The binder, a nanobody, covered a largely hydrophobic surface of the ribosomal silencing factor RsfS from an unclassified member of the Bacillota, where a β-sheet meets a short helix and neighboring loops. No binding was measured for this work; every structure and outcome is a prediction.

Target sequence: MVRLVIHLLVNLEKLQAELPSTHHAKLAAAAALEKKADDVVLIDMSSVSIMADYFLVCSVHTEGHARGVREAIEESMETSELKLRRREGSDSSGWVLLDWGDIVVHIFRGSEREYYDLEGLWGDAPAVKVEDTRSGDAV

Starting nanobody sequence: QVQLVESGGGLVRTGGSLRLSCAASGSSVIIKSVKWYRQAPGLQREWIATIIGPIFKQYASSVEGRFTGSRENEETVYLYLNNLEPEDTAVYYCEVRLGGYSGSYWGQGTQVTVSS

The predicted pose of the binder on its target:
Amino acid sequence: MVRLVIHLLVNLEKLQAELPSTHHAKLAAAAALEKKADDVVLIDMSSVSIMADYFLVCSVHTEGHARGVREAIEESMETSELKLRRREGSDSSGWVLLDWGDIVVHIFRGSEREYYDLEGLWGDAPAVKVEDTRSGDAV
Amino acid sequence: QVQLVESGGGLVRTGGSLRLSCAASGSSVIIKSVKWYRQAPGLQREWIATIIGPIFKQYASSVEGRFTGSRENEETVYLYLNNLEPEDTAVYYCEVRLGGYSGSYWGQGTQVTVSS
């Protein structure tokens, strides 16, 4: 059974019928989970922003972890023929931003995630925590 | 009590520039994020820019390339308006989130008028 499909079906079942942006969000989330990013959250921005459909927010522990997660997401999006519009921050910083238009990925290290609190800034937007159900014994 | 003040509006000719500011007052106030909006007469308020911390900057397509948000310091942010057109005439507002506070704070607005 494909790990990616199980995680996406269980955690993202509440999302709309699969649109291109929803497909891209699932791919980015799967890439982050494959590299063991923590607290992977998708925020459905479609009702609160005209510029993006999803934010992906996740946490990493080290510069090398940030690089691994960033590279995996970039490779997954490139395989889907998406062109990165903008990247901000470096793997050595506490916040890396990757912008593909429809989806914007935020990779945080340290306390900056809680400080900037993107989830709270768009607290009216639906959000889903995406989990790797292979890791959970209760699945 | 925390107060927000937009300033920097005024009358300018087409092609001109202005710098709007959004300043928070109060002891130890830190702006975490700002959203800029504008409202032309008879129209709904339009989002134009979002700046969060040091790296997140996003602009509406109508102003991208002409408007630039920046952070002066922890208490003041700017919106630089370049290559202004008559269609940019509006009252401009900032909405901020502050460190140590919940919710959003709005300023009173500052008028920008662009003459042809």

Residues are numbered sequentially along each chain, without an antibody numbering scheme. At the start, the binder's CDR2 lay across target W95 and the surrounding side chains, while CDR1 and CDR3 met the target between Y115 and W122. All mutations were in the binder.

## Step 1: V34A/I55P/F56M

V34 in CDR1 had no steady target contact. In CDR2, I55 rested on target E88 and W95, and F56 on target F55, W95, L97 and H106. With V34A/I55P/F56M, predicted affinity fell sharply. No reliable complex emerged. Proline may have distorted the loop as the aromatic ring was lost, but the effects could not be separated.

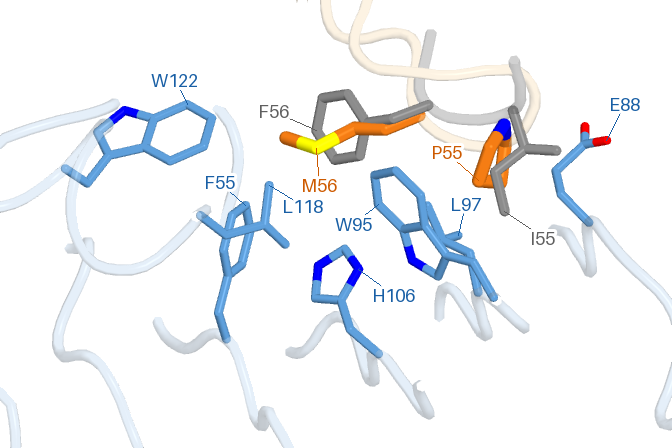
F56M and I55P near target F55, E88, W95, L97 and H106, with old side chains gray, new ones orange and target residues blue. Here and below, any dashes link polar atoms that lie close in one sampled model; the description keeps to bonds found in a majority of the models.

## Step 2: T50R/I52M/Y59K

In CDR2, T50 touched target W122, I52 sat among target W95, Y116, L118, L121 and W122, and Y59 grazed target M51. For predicted binding, T50R/I52M/Y59K was highly detrimental. The binder could not be placed with confidence; two new positive charges near hydrophobic surface were a possible cause.

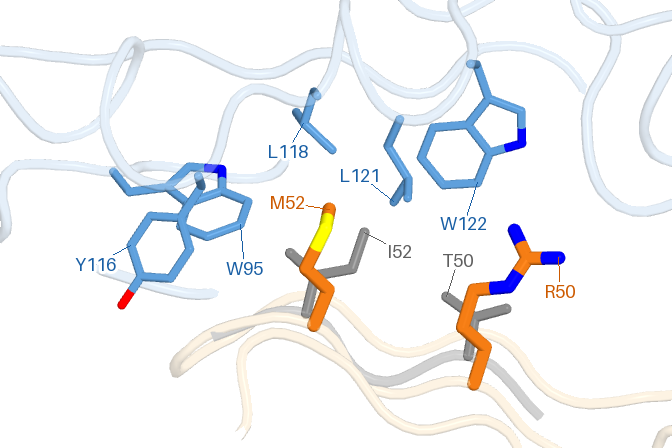
I52M and T50R with target W95, Y116, L118, L121 and W122.

## Step 3: G53F/I55D/R97M

G53 in CDR2 brushed target W95 and Y116, and I55 lay against target E88 and W95. The binder's R97, in CDR3, hydrogen-bonded to the backbone of target G120 and leaned on target L121. For G53F/I55D/R97M, binding was expected to drop steeply. The binding geometry was uncertain. Crowding at position 53, repulsion from target E88 or loss of the arginine's hydrogen bond could each have contributed.

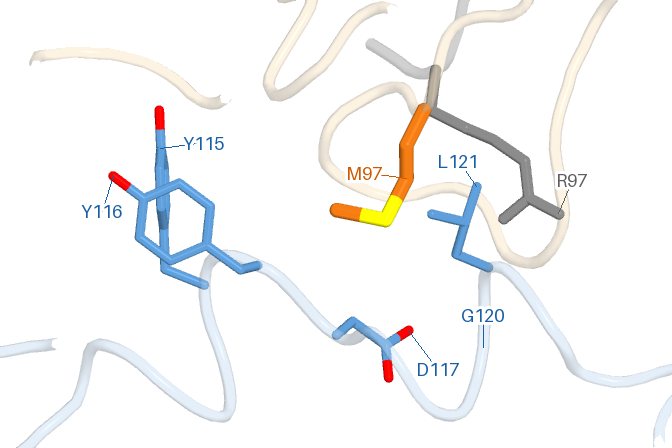
R97M with target Y115, Y116, D117, G120 and L121.

## Step 4: K35L

K35 in CDR1 made only glancing contact with target L121 and W122. Predicted binding strength was higher for K35L, which became the best design so far.

L35 packed against target W122, and the binder shifted. F56 reached target M51 and G100 formed a backbone hydrogen bond to target D117, while T50 left target W122 and R97 lost its bond to target G120. Leucine probably suited this nonpolar patch better than a charged lysine, which is costly to shield from water.

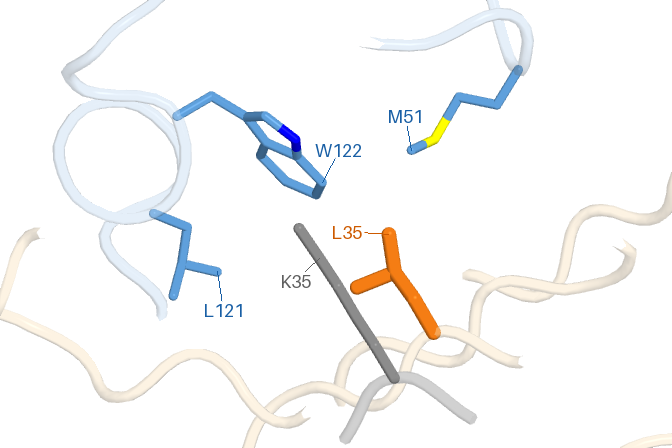
K35L with target M51, L121 and W122.

## Step 5: G53V/I55M/F56L

G53 skimmed target W95 and Y116, I55 touched target E88 and W95, and F56 spanned target M51, F55, W95, L97 and H106. After G53V/I55M/F56L, modelled affinity fell below that of the best design so far. M55 added target L97, but V53 gained nothing and L56 retained only target L97. Reduced coverage of the sheet was a plausible cause.

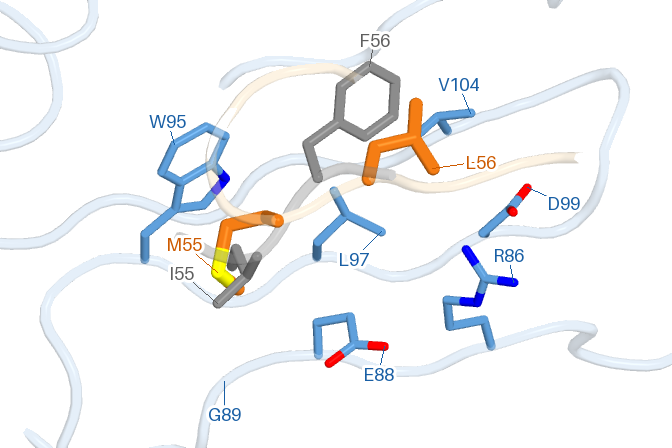
F56L and I55M with target E88, W95, L97 and V104.

## Step 6: L35G/T50V/Y101E

L35 rested on target W122 and T50 on target M51, whereas Y101 in CDR3 had no lasting contact. In the prediction, L35G/T50V/Y101E was detrimental to binding. None of the new residues engaged the target steadily, and the bond from G100 to target D117 disappeared. The loss of nonpolar packing at positions 35 and 50 may have been responsible.

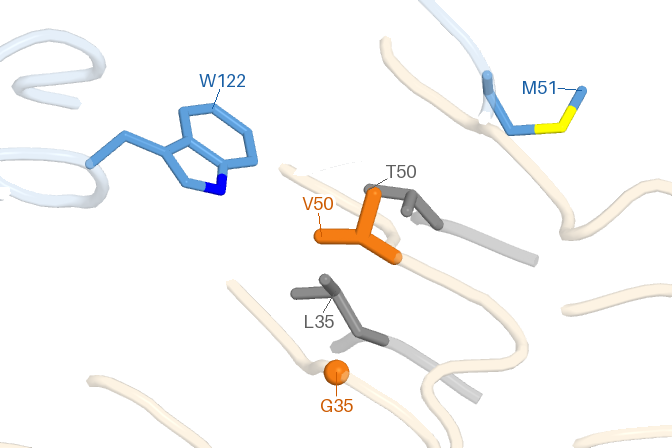
T50V and L35G with target M51 and W122.

## Step 7: L35T

Here L35, which lay against target W122, was changed alone. For L35T, the model expected binding to weaken. T35 made no steady contact. Although S33 picked up target W122, I52 lost target L118 and F56 lost target W95. Threonine is uncharged but short, so the result suggested that position 35 needed leucine's nonpolar reach as well as the absence of charge.

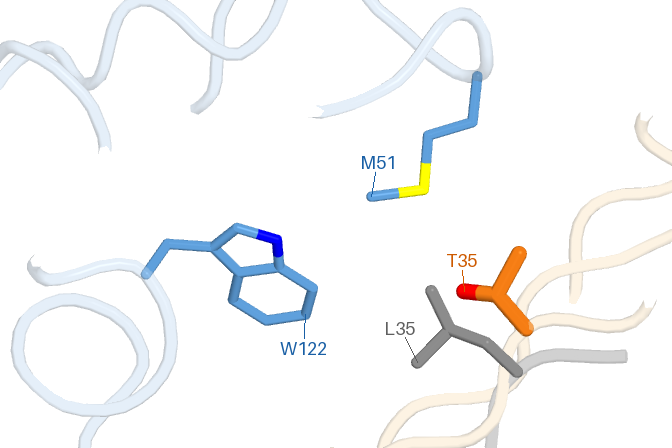
L35T with target M51 and W122.

## Step 8: G53P

G53 lay at the fringe of target W95 and Y116. Computed binding strength for G53P was lower than for the best design so far. Proline touched the same pair just as lightly, while K32 in CDR1 lost its hydrogen bond and packing with target Y115, and G100 its bond to target D117. The rigid ring may have altered CDR2 enough to displace neighboring loops.

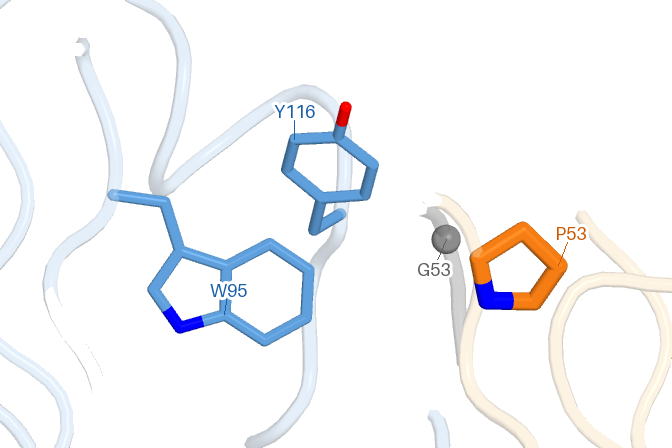
G53P with target W95 and Y116.

## Step 9: K32Q/P54N/F56L

K32 lay along target Y115 and hydrogen-bonded to its backbone. P54 in CDR2 touched target W95 and Y116, and F56 covered the sheet and target M51. With K32Q/P54N/F56L, predicted affinity declined. Q32 preserved both interactions and L56 kept all but target M51, whereas N54 had no steady partner. Removing proline from the aromatic pair was a possible cause, though it was not tested alone.

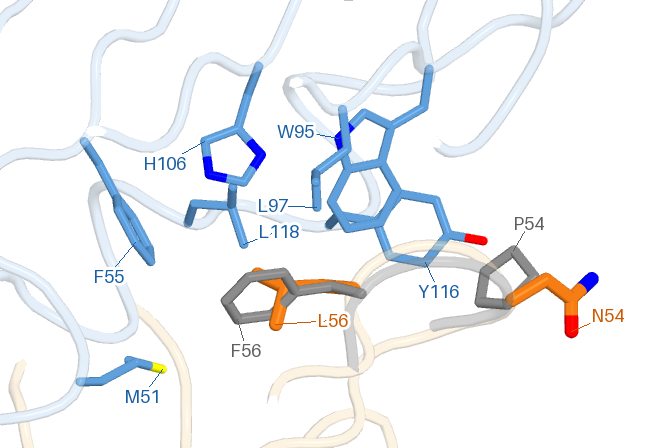
F56L and P54N with target M51, F55, W95, L97, H106 and Y116.

## Step 10: T50F/Q58I/R97W

T50 and Q58 in CDR2 both touched target M51. R97 by then hydrogen-bonded to the backbone of target L121 and lay against target L121 and W122. For modelled binding, T50F/Q58I/R97W was strongly detrimental. F50 moved to target W122, I58 stayed on target M51, and W97 kept only the packing with target L121. The lost hydrogen bond, or the bulk of two new rings, may have outweighed the added hydrophobic surface.

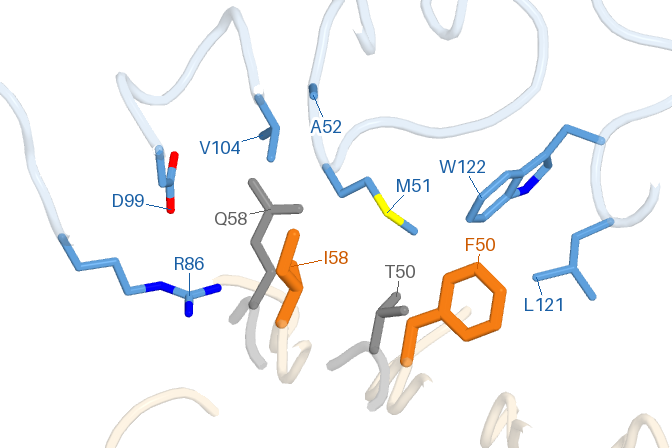
Q58I and T50F with target M51, V104, L121 and W122.

## Step 11: G53S/Q58M/L98I

G53 grazed target W95 and Y116, Q58 touched target M51, and L98 in CDR3 brushed target L121. For G53S/Q58M/L98I, binding was expected to rise, and this variant became the best design so far.

S53 packed against both aromatic residues, M58 bridged target M51 and V104, and I98 remained peripheral. Contact with target L118 passed from I52 to F56. A small side chain at 53 and a flexible nonpolar one at 58 may have filled gaps, but neither could be credited individually.

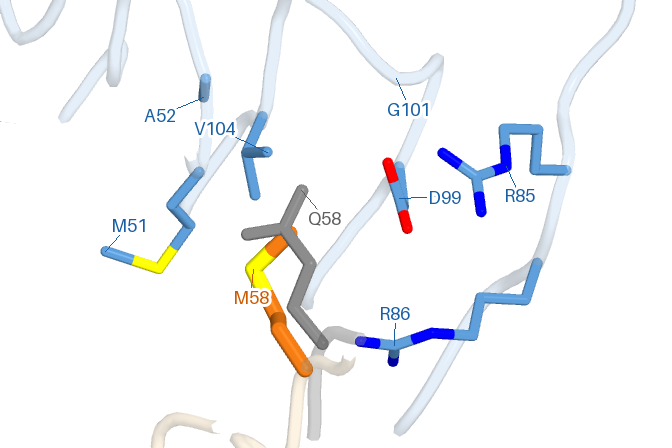
Q58M with target M51, R85, R86, D99 and V104.

## Step 12: I52V/F56M/G99A

I52 packed against target Y116 and W122, and F56 against target M51, F55, W95, L97, H106 and L118. The binder's G99, in CDR3, skimmed target G120 and L121. Predicted binding strength for I52V/F56M/G99A was below that of the best design so far. V52 made only light contacts, M56 lost target M51 and L118, and A99 had no steady partner, consistent with a looser fit.

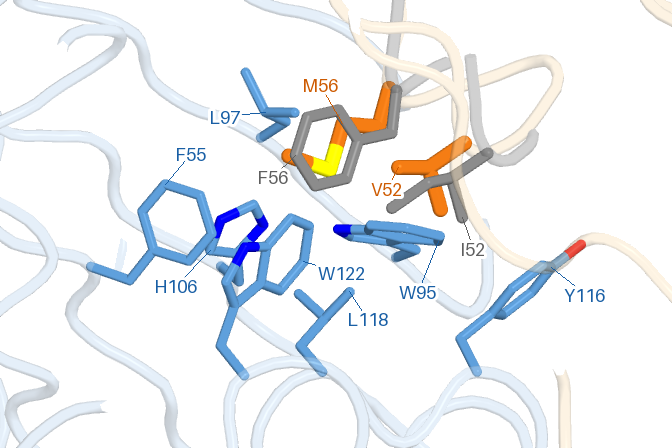
F56M and I52V with target F55, W95, L97, H106, Y116, L118 and W122.

## Step 13: T50A/F56L/G99N

T50 touched target M51, F56 covered the hydrophobic sheet, and G99 lay lightly against target G120 and L121. After T50A/F56L/G99N, computed affinity fell sharply. No dependable complex was obtained, so contacts could not explain the result. As in step 12, replacing G99 might have restricted the CDR3 backbone.

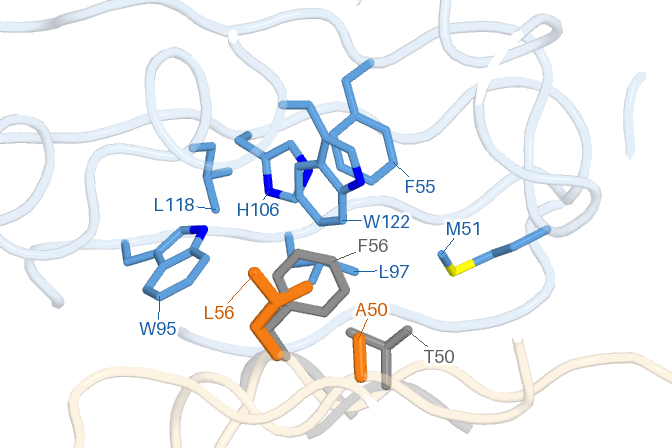
F56L and T50A with target M51, F55, W95, L97, H106 and W122.

## Step 14: F56M

F56, which reached from target M51 across the sheet to target L118, was changed alone. For predicted binding, F56M was highly detrimental. M56 retained only target W95 and L97, and S53 lost target W95. In this background, the flexible chain apparently could not cover the surface that the flat ring had occupied.

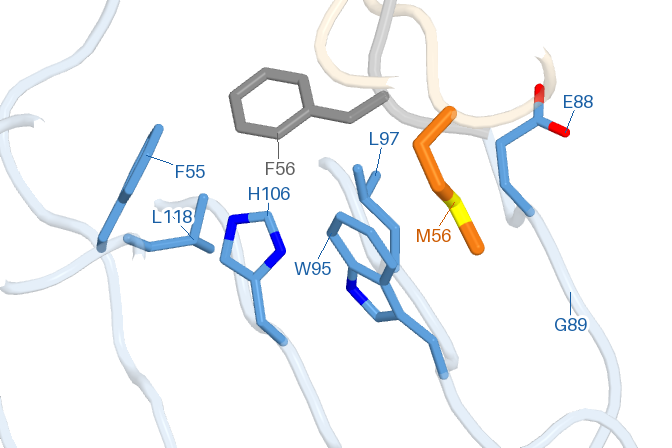
F56M with target F55, W95, L97, H106 and L118.

## Step 15: S33A/I52V/F56M

S33 in CDR1 grazed target L121, I52 touched target Y116 and W122, and F56 held its broad patch on the sheet. For S33A/I52V/F56M, the model expected binding to rise, making this the best design so far.

A33 brushed target L121 and W122, V52 kept target Y116, and T50 regained target W122. M56 now reached target F55, W95, L97, H106, L118 and W122, suggesting that its fit depended on its neighbors. The variant differed from that of step 12 only in having A33 and retaining G99; either or both could have mattered.

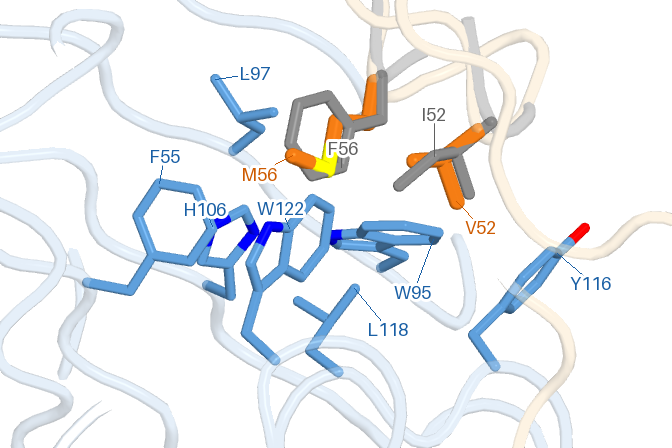
F56M and I52V with target F55, W95, L97, H106, Y116, L118 and W122.

## Step 16: V52L/I55Q/Y101N

V52 touched target Y116, I55 lay on target E88, W95 and L97, and Y101 skimmed target G120. Modelled binding strength was higher for V52L/I55Q/Y101N, which was carried forward as the best design so far.

L52 packed against target W95 and W122, Q55 only grazed target E88, and N101 met target G123. L35 gained target M51, framework Y37 gained target I50, and M56 gained target E88, while K32 lost its bond to target Y115, T50 left target W122 and S53 left target W95. Leucine may have bridged the tryptophans better, with glutamine suiting a more exposed position, but no mutation was isolated.

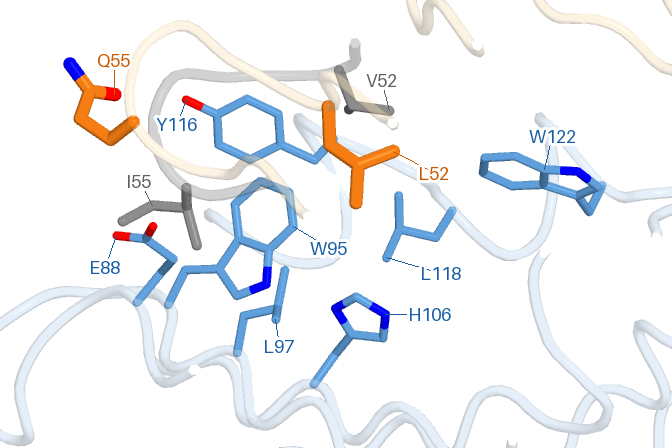
V52L and I55Q with target E88, W95, L97, Y116 and W122.

## Step 17: S53G

S53 rested against target Y116. With S53G, predicted affinity held about steady, and the serine was retained. G53 only brushed target W95 and Y116, but P54 gained contact with target Y116, possibly compensating for the missing side chain.

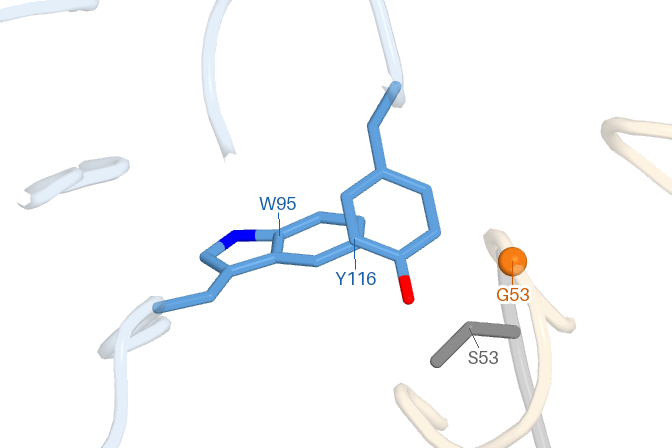
S53G with target W95 and Y116.

## The final design and the target's preferences

The best design overall came from step 16 and was predicted to bind far better than the starting nanobody. It carried S33A/K35L/I52L/G53S/I55Q/F56M/Q58M/L98I/Y101N.

Final sequence: QVQLVESGGGLVRTGGSLRLSCAASGSSVIIKAVLWYRQAPGLQREWIATILSPQMKMYASSVEGRFTGSRENEETVYLYLNNLEPEDTAVYYCEVRIGGNSGSYWGQGTQVTVSS

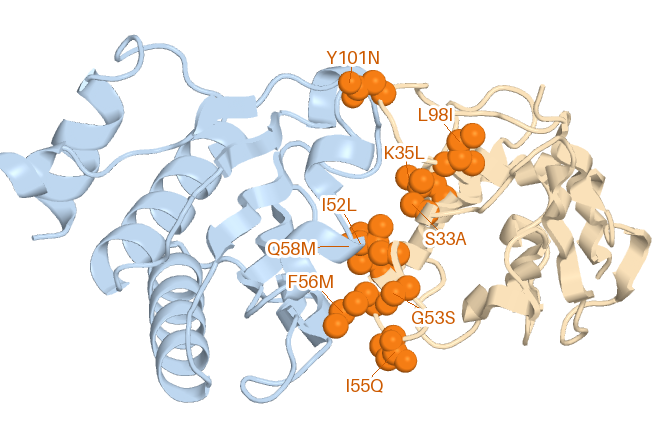
The whole final complex, with the target pale blue, the binder pale orange and side chains that differ from the start as orange spheres.

The predictions favored a nonpolar center with polar contacts at its edges. Binder L35 and T50 covered target M51, L52 met target W95 and W122, M56 lay on target E88, W95 and L97, and M58 reached target L97, D99 and V104. Framework Y37 and W47 added packing around target I50. At the edges, binder K57 and Y59 made backbone hydrogen bonds to target R86 and R85, and E64 formed a salt bridge with target R86. Binder R97 bonded to the backbone of target L121 and formed a salt bridge with target D124.

The clearest modelled preference was for leucine at binder position 35 over lysine or threonine. Position 53 accepted glycine or serine, with proline disfavored. Positions 52 and 58 did well with leucine and methionine, though only in combination with other mutations. Position 56 needed broad hydrophobic coverage, which phenylalanine supplied and methionine matched only with suitable neighbors. Every variant that replaced binder T50, P54, R97 or G99 fared worse, although always alongside other changes, so the predictions tentatively favored keeping those residues and avoiding new charges in the hydrophobic center.